Scientist: The target is a reverse transcriptase zinc-binding domain-containing protein from Paniceae.

Target sequence: MQLDSYNCELCILQKVEKVSHLFFGCNFAKRCWNTIGISYTSTRTPQQIIRQVRNRLGLPFAMEIILLMTWSIWKMRNAWMFNNEDPTVERCKLTFIQEFSMLRHRAKPRHLPMMEVWEQSQDTYP

Starting minibinder: MSKKERKKLIKKKRKEAEKQAKLMQEMMKIIIEEAGGENEANLRKIAKEEDPEAFLRAYLKRLLQ

Computed backbone of the complex, before any changes:
């Protein structure tokens, strides 16, 4: 079995000191974004990538989606670095979905229909 | 492990954890800047002064009841 998280030499050597690589450029990060149906031009700056993703989503809670995925990626990296827990794309998606579901259950009623539809559409991604 | 060796390990882990927190804080700053909005100044203060989870919860409040 091959773990995709070990394909990035910079992450393996723990030399990731840049936001652009940790959250967007790393193969692990790209695959995490793909689990919620998001892809981007990885050679752009973080600011440009966020704009691209926000525009493609076109949702009133798009920035919360972006924040939650970047946070989920960060948590996976911390678990790897400090607890020696191998990061997996599946656990990253699970972390993201759990946080989004908690947010949806507490959200203002006007947001619930669109949040529920969007959350359910994530079942079609690997 | 000696007491001295344990103190060195704890210091090394703390320094690395601070480095990772700063990376997430930098990411959160970028998100604030791109999101904009009326709460931007308060969120910048929280991002600067609080750990990443505290910022996450503060930011998500704009969707909550």
């Amino acid at each position: 079995m091959q773990l995709d998280s070990y394909n990035c030499e910079l992450c393996i050597l723990q030399k990731v000191e840049k936001v652009s690589h940790l959250f967007f450029g790393c193969n692990f990060a790209k695959r995490c974004w793909n689990t919620i149906g998001i892809s981007y031009t990885s050679t752009r700056t973080p600011q440009q990538i966020i704009r691209q993703v926000r525009n493609r989503l076109g949702l009133p809670f798009a920035m919360e989606i972006i924040l939650l995925m970047t946070w989920s990626i960060w948590k996976m990296r911390n678990a790897w670095m400090f607890n020696n827990e191998d990061p997996t794309v599946e656990r990253c998606k699970l972390t993201f979905i759990q946080e989004f579901s908690m947010l949806r259950h507490r959200a203002k009623p006007r947001h619930l229909p669109m949040m529920e539809v969007w959350e359910q559409s994530q079942d079609t991604y690997p | 492990m000696s007491k001295k060796e344990r103190k060195k390990l704890i210091k090394k882990k703390r320094k690395e954890a601070e480095k990772q927190a700063k990376l997430m804080q930098e990411m959160m700053k970028i998100i604030i800047e791109e999101a904009g909005g009326e709460n931007e100044a308060n969120l910048r203060k929280i991002a600067k002064e609080e750990d990443p989870e505290a910022f996450l919860r503060a930011y998500l409040k704009r969707l909550l009841q």

Colleague: All structures and binding outcomes here are computed, not measured.

Scientist: Which is predicted to bind more strongly, the starting binder or its Lys19Asn+Glu26Asp+Glu34Ile+Glu53Gln variant?

Colleague: Neither; they look equivalent. In the binder's first helix, positions 19 and 34 give up salt bridges to the target's Glu17 and Arg51. Ile34 keeps the packing and also reaches target Met63, which may compensate.

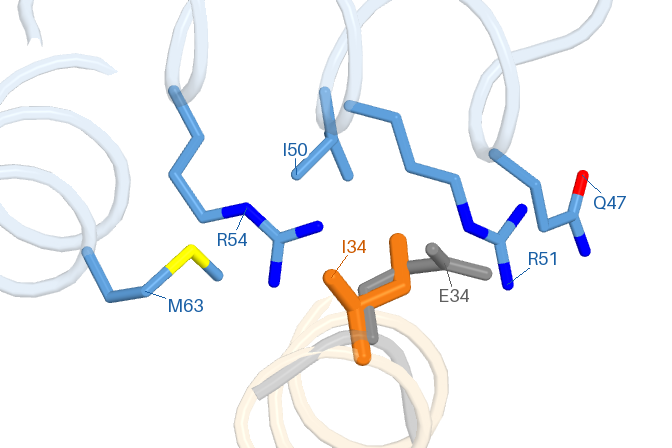
Glu34Ile beside target Gln47, Ile50, Arg51 and Met63, with the old side chain gray, the new one orange and target residues blue. Only one of the repeated predictions is pictured each time, with dashes for its possible hydrogen bonds; a bond that most other predictions lack is treated as absent in the text.

Scientist: Is Lys19Tyr+Gln20Glu+Glu34Asp+Leu63Ile an upgrade or a downgrade?

Colleague: A predicted downgrade. Glu20 turns a hydrogen bond with target Arg77 into a salt bridge but leaves target Phe82. The shorter Asp34 pairs with target Arg54 and loses Gln47 and Arg51, while Tyr19 drops the bridge to target Glu17. The new charge pairs apparently cannot cover the losses.

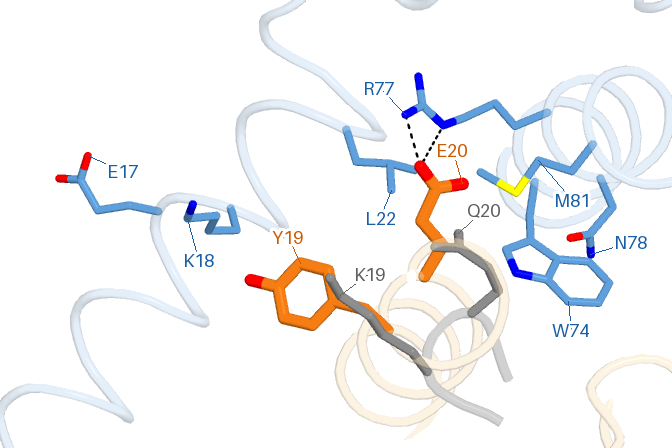
Gln20Glu and Lys19Tyr near target Glu17, Lys18 and Arg77.

Scientist: Does Asn39Glu+Glu50Gln weaken binding?

Colleague: No, predicted binding looks unaffected. Both positions lie in the binder's second helix, and neither holds a lasting contact with the target before or after.

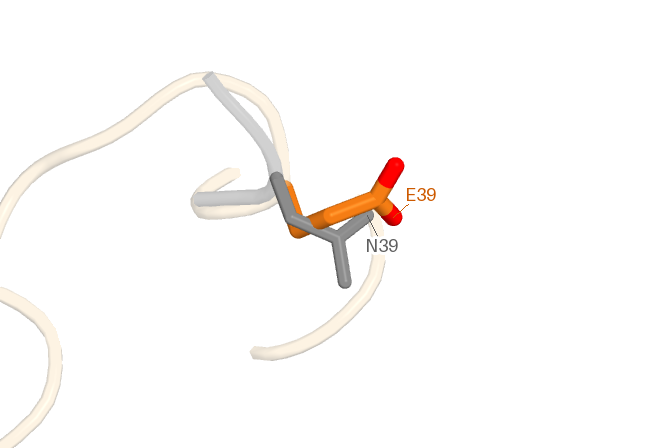
Asn39Glu, with no target residue close enough to draw.

Scientist: Which way does Leu23Met+Ile31Leu shift affinity?

Colleague: Downward; it likely drops. Met23 spreads further over target residues 16 to 22. But Ile31 packed against the target's Met63, Ile66 and Leu67, and Leu31 reaches only Leu67. Side-chain shape may matter on this hydrophobic patch.

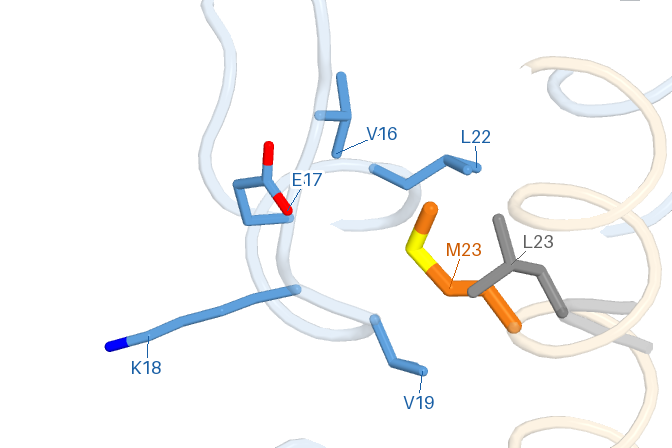
Leu23Met against target Val16, Glu17, Lys18, Val19 and Leu22.

Scientist: Does Glu34Gly+Tyr59Asp+Leu64His+Gln65Glu give better affinity than the best design so far?

Colleague: No, the prediction is about equal. Gly34 keeps only a backbone hydrogen bond to target Arg54, Asp59 leaves target Glu64 and Leu67, and the binder's last two residues disengage. The pose shifts and binder Glu38 pairs with target Lys108, perhaps offsetting this.

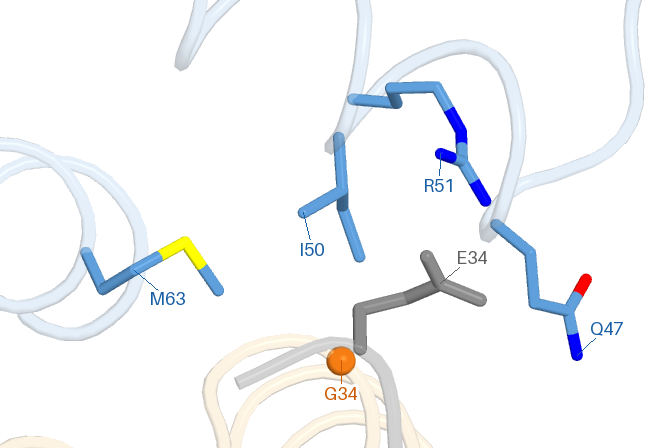
Glu34Gly near target Gln47, Ile50, Arg51 and Met63.

Scientist: How does Met24Val+Arg57His+Leu63Arg+Leu64Ile rank against the best design so far?

Colleague: It is predicted to bind far more weakly. Met24 lay against the target's Phe23, Thr70, Trp71 and Trp74; Val24 reaches only Trp74. His57 loses a salt bridge to target Glu99. Arg63 pairs with target Glu64 but sits near the like-charged Arg54 and leaves Leu103. Any of these could contribute.

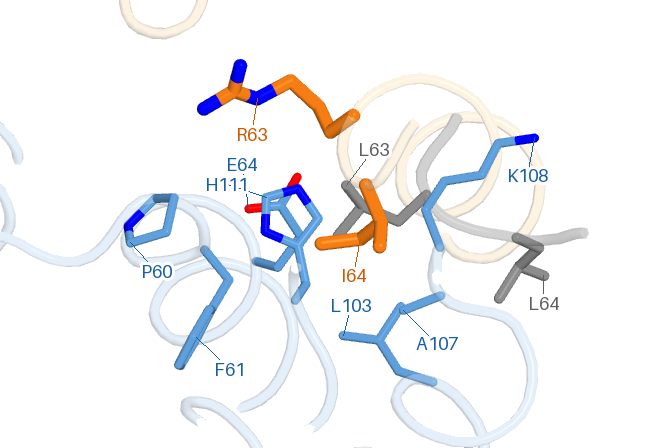
Leu64Ile and Leu63Arg near target Glu64, Leu103 and His111, with the old binder laid onto the new pose.

Scientist: Is Glu50Gln+Phe55Val a step up or down?

Colleague: A step up in predicted binding, so it becomes the best design so far. The contacts don't explain it: Gln50 remains away from the target, and Val55, in the third helix, loses phenylalanine's contact with target Leu67.

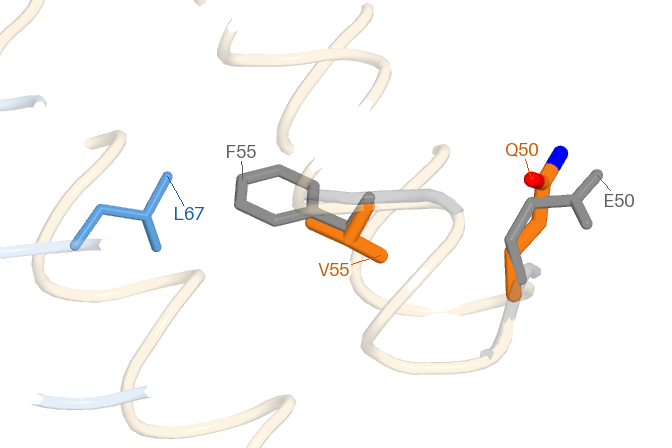
Phe55Val and Glu50Gln, with target Leu67.

Scientist: Does Lys19Gly+Ile30Tyr+Ala35Leu+Pro52Lys weaken binding?

Colleague: Yes, greatly, in the prediction, and no reliable pose emerges. The old residues touched the target's Glu17, Gln47, Met63 and Trp74, respectively. Glycine can destabilize a helix and larger side chains may crowd the interface, but the cause is uncertain.

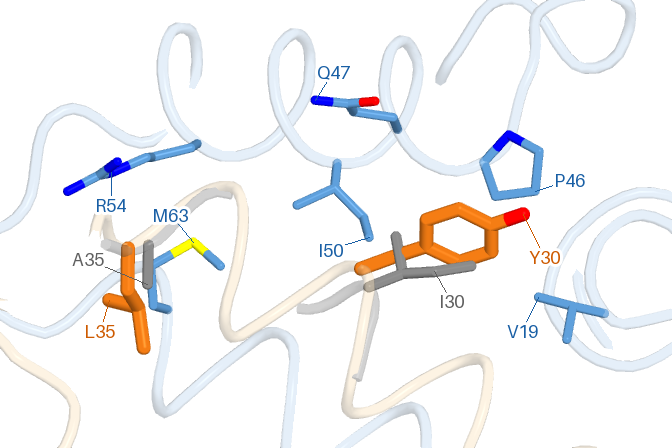
Ile30Tyr and Ala35Leu near target Gln47, Ile50 and Met63.

Scientist: Where does Met24Ala+Glu34Pro+Arg62Tyr+Leu63Phe move affinity?

Colleague: It likely stays unchanged. Ala24 retains only target Trp74, while Pro34 and Tyr62 lose their salt bridges. Phe63 adds packing with the target's Phe61 and Met115, possibly compensating. So losing Met24 is not always costly.

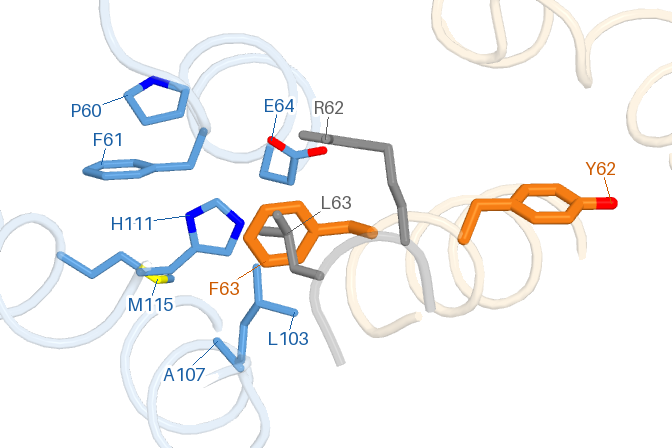
Leu63Phe and Arg62Tyr near target Phe61, Glu64 and Met115.

Scientist: Does Asn39Glu+Leu56Met+Tyr59Glu+Leu63Asn improve affinity?

Colleague: Yes, predicted affinity is better, and this becomes the best design so far. The pose shifts, and the binder's third helix leaves the target's Glu64, Leu67 and Leu103. Met56 now packs on target Trp74, Asn78 and Phe82, Glu59 and Asn63 hydrogen-bond with target Asn83, and Asn63 also bonds to the Phe82 backbone.

The second helix moves onto the vacated surface, and Glu39 pairs with target Arg54. Engaging all three helices plausibly explains the gain, though no replacement can be credited alone.

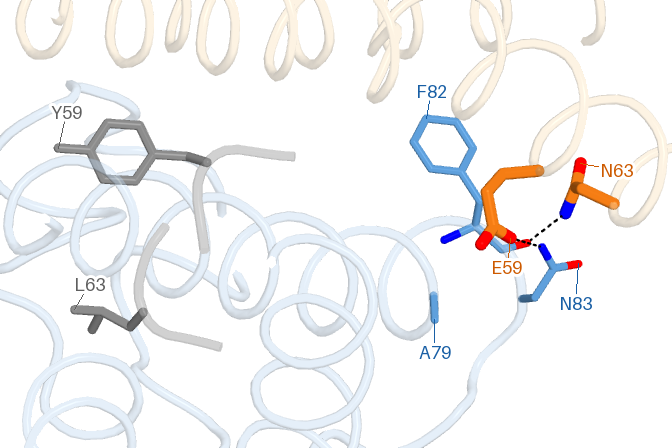
Leu63Asn and Tyr59Glu near target Phe82 and Asn83, with the old binder laid onto the new pose.

Scientist: Which binds more strongly, Glu16Arg+Glu34Phe or the best design so far?

Colleague: They are predicted to be equivalent. Arg16 removes a like-charge pairing with target Glu17 and hydrogen-bonds to target Gln14. Phe34 trades the bridge to target Arg51 for packing that extends to Arg54 and Met63.

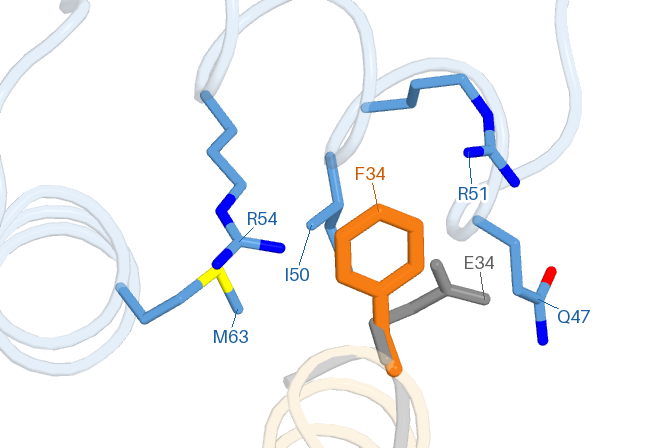
Glu34Phe beside target Ile50, Arg51, Arg54 and Met63.

Scientist: Is Met24Leu+Ile31Met+Asn42Lys+Gln50Ile an upgrade or a downgrade?

Colleague: A computed downgrade. Leu24 and Met31 both lose target Thr70, although Met31 gains Ile50 and Met63. Lys42 swaps a hydrogen bond to target Glu64 for one to His111, and Ile50 adds target Leu67. Extra hydrophobic contact may not mean a better fit.

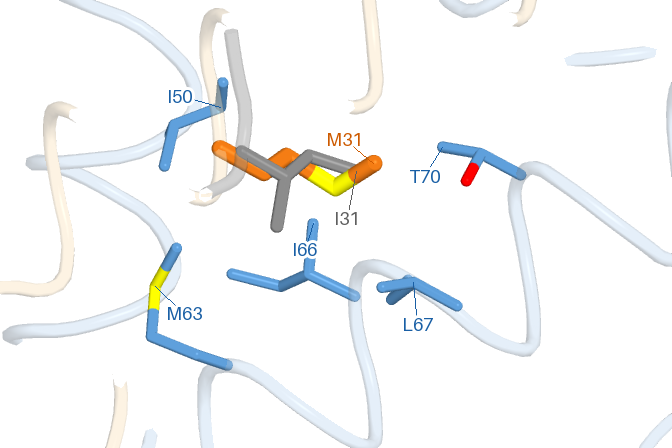
Ile31Met among target Ile50, Met63, Ile66, Leu67 and Thr70.

Scientist: Does Ala35Phe+Glu39Gln+Ala47Ser+Asp51Arg weaken binding?

Colleague: Yes, the predicted loss is large. Ala35 touched only target Met63; Phe35 also meets Arg54, Ala62 and Ile66, and its bulk may displace the helix, since binder Ile31 loses target Thr70. Gln39 gives up its salt bridge, while Ser47 and Arg51 make no stable contact.

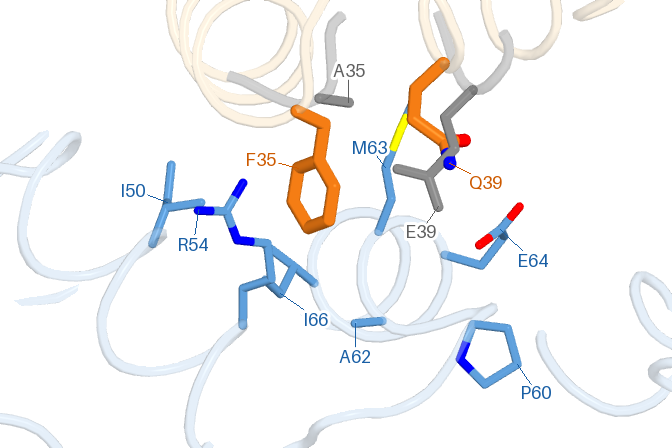
Ala35Phe and Glu39Gln near target Arg54, Met63 and Ile66.

Scientist: Which way does Gln20Asp+Glu34Trp shift affinity?

Colleague: Downward, by prediction. Asp20 forms a salt bridge with target Arg77 but loses Glu17 and Asn78; a neutral amide may better suit these mixed charges. Trp34 packs broadly without the bridge to target Arg51, and binder Met56 slips off target Trp74 and Asn78.

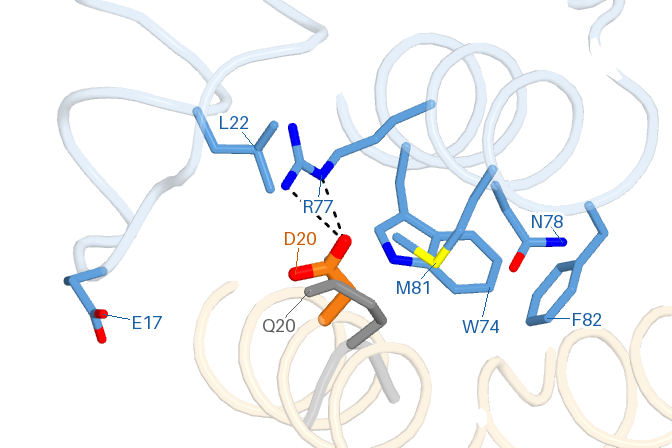
Gln20Asp near target Glu17, Trp74, Arg77 and Asn78.

Scientist: Does Lys13Arg+Gln20Arg give better affinity?

Colleague: No, predicted affinity is poorer. Both arginines pack on target Phe82, and Arg20 hydrogen-bonds to target Asn78. However, binder Arg62 loses the target's Asn83 and Glu85, and Glu59 loses a backbone bond to Asn83, suggesting that the third helix is disturbed.

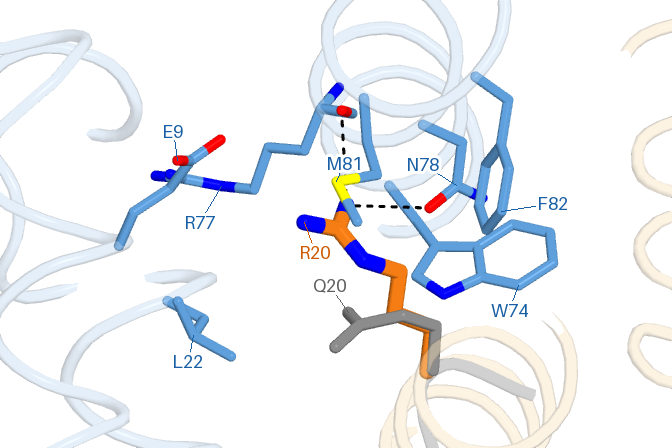
Gln20Arg near target Arg77, Asn78, Met81 and Phe82.

Scientist: How does Met24Leu+Glu34Lys+Glu39Leu+Glu59Leu rank?

Colleague: The best design so far is predicted to bind much more strongly. Leu59 cannot make the side-chain hydrogen bond to target Asn83 and moves to Leu67 as the pose shifts. Leu24 keeps only target Trp74, and Lys34 and Leu39 lose their bridges to the target's arginines.

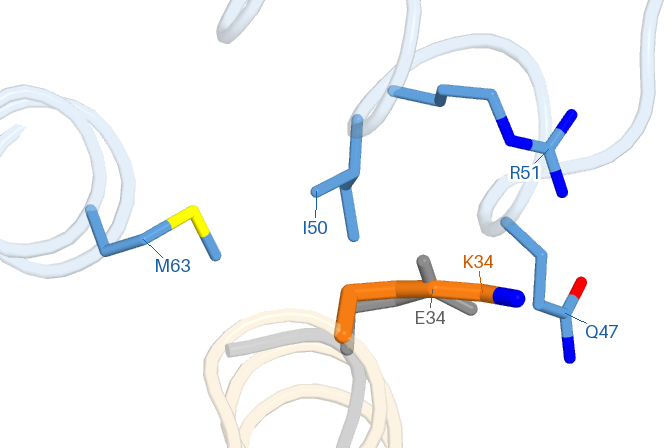
Glu34Lys near target Gln47, Ile50 and Arg51.

Scientist: Is Glu49Arg+Pro52Met an upgrade or a downgrade?

Colleague: A large predicted downgrade. Glu49 paired with target Arg106; Arg49 puts a like charge there, though it reaches target Glu99. Pro52 rested on the target's Trp71 and Trp74. Met52 leaves both, as does binder Val55, so proline may help seat the third helix.

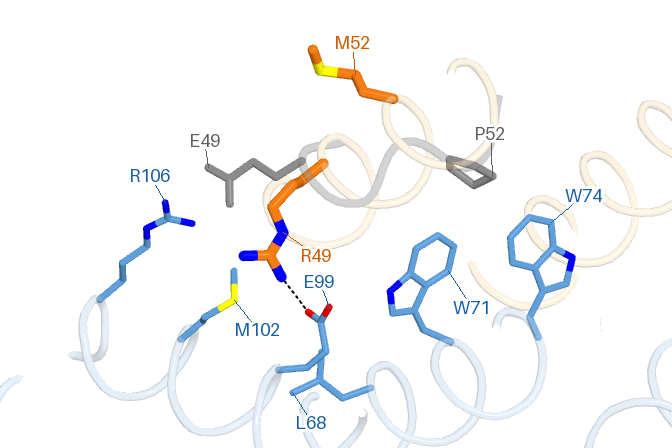
Glu49Arg and Pro52Met near target Trp71, Trp74, Glu99 and Arg106.

Scientist: Does Gln20Glu+Glu59Tyr weaken binding?

Colleague: Yes, it is predicted to. Glu20 bridges to target Arg77 but loses Glu17 and Asn78. Tyr59 leaves target Asn83 for Glu64 and Leu67, its partners in the starting design, and the pose shifts. That suggests Glu59 helps hold the newer arrangement.

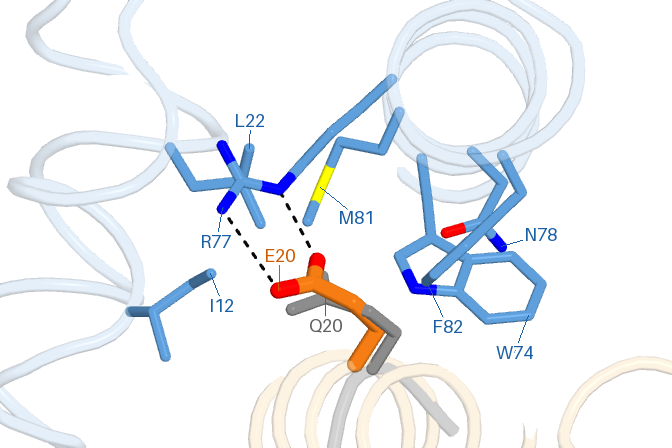
Gln20Glu near target Trp74, Arg77, Met81 and Phe82.

Scientist: Where does Glu39Val+Val55Thr move affinity?

Colleague: It likely stays unchanged. Val39 packs on target Met63, giving up both the attraction to Arg54 and the repulsion from Glu64. Thr55, similar in shape to valine, stays on both target tryptophans.

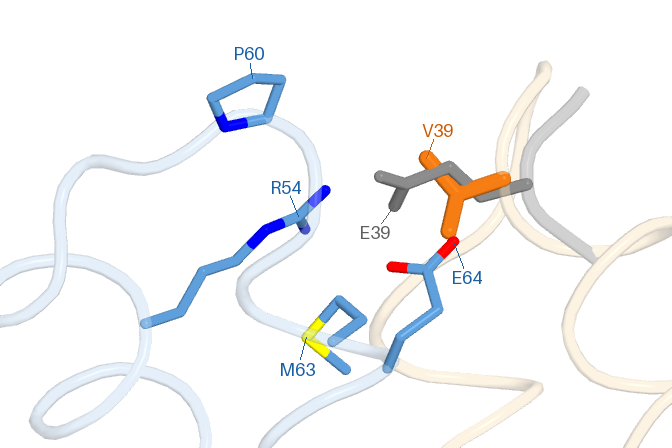
Glu39Val near target Arg54, Met63 and Glu64.

Scientist: Which design is best overall?

Colleague: The one carrying Glu50Gln+Phe55Val and then Asn39Glu+Leu56Met+Tyr59Glu+Leu63Asn. It has a confidently modelled interface and is predicted to bind far better than the start.

Final sequence: MSKKERKKLIKKKRKEAEKQAKLMQEMMKIIIEEAGGEEEANLRKIAKEQDPEAVMRAELKRNLQ

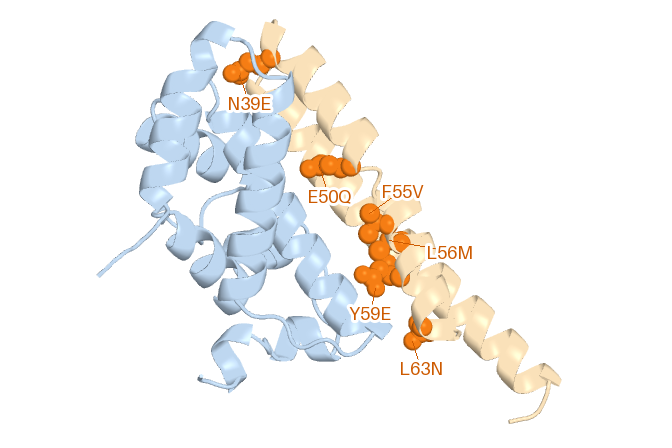
The final complex, with the target pale blue, the binder pale orange and side chains that differ from the start as orange spheres.

Scientist: What does this target want from a binder?

Colleague: The predictions favor hydrophobic cover over the target's Phe23, Leu67, Trp71 and Trp74, supplied by binder Met24, Met27, Met28, Ile31, Leu43, Ile46, Pro52, Val55 and Met56. Around that, they favor polar partners: a neutral Gln20 by target Arg77, Glu49 by target Arg106, and Glu59, Arg62 and Asn63 at target residues 82 to 85.

Binder positions 34 and 39 tolerate several side chains, and threonine can serve at 55. The predictions argue against charge at 20, bulk at 35, hydrophobic replacements for Glu59, and replacing Ile31 or Pro52. These are inferences, since every variant changed several residues at once.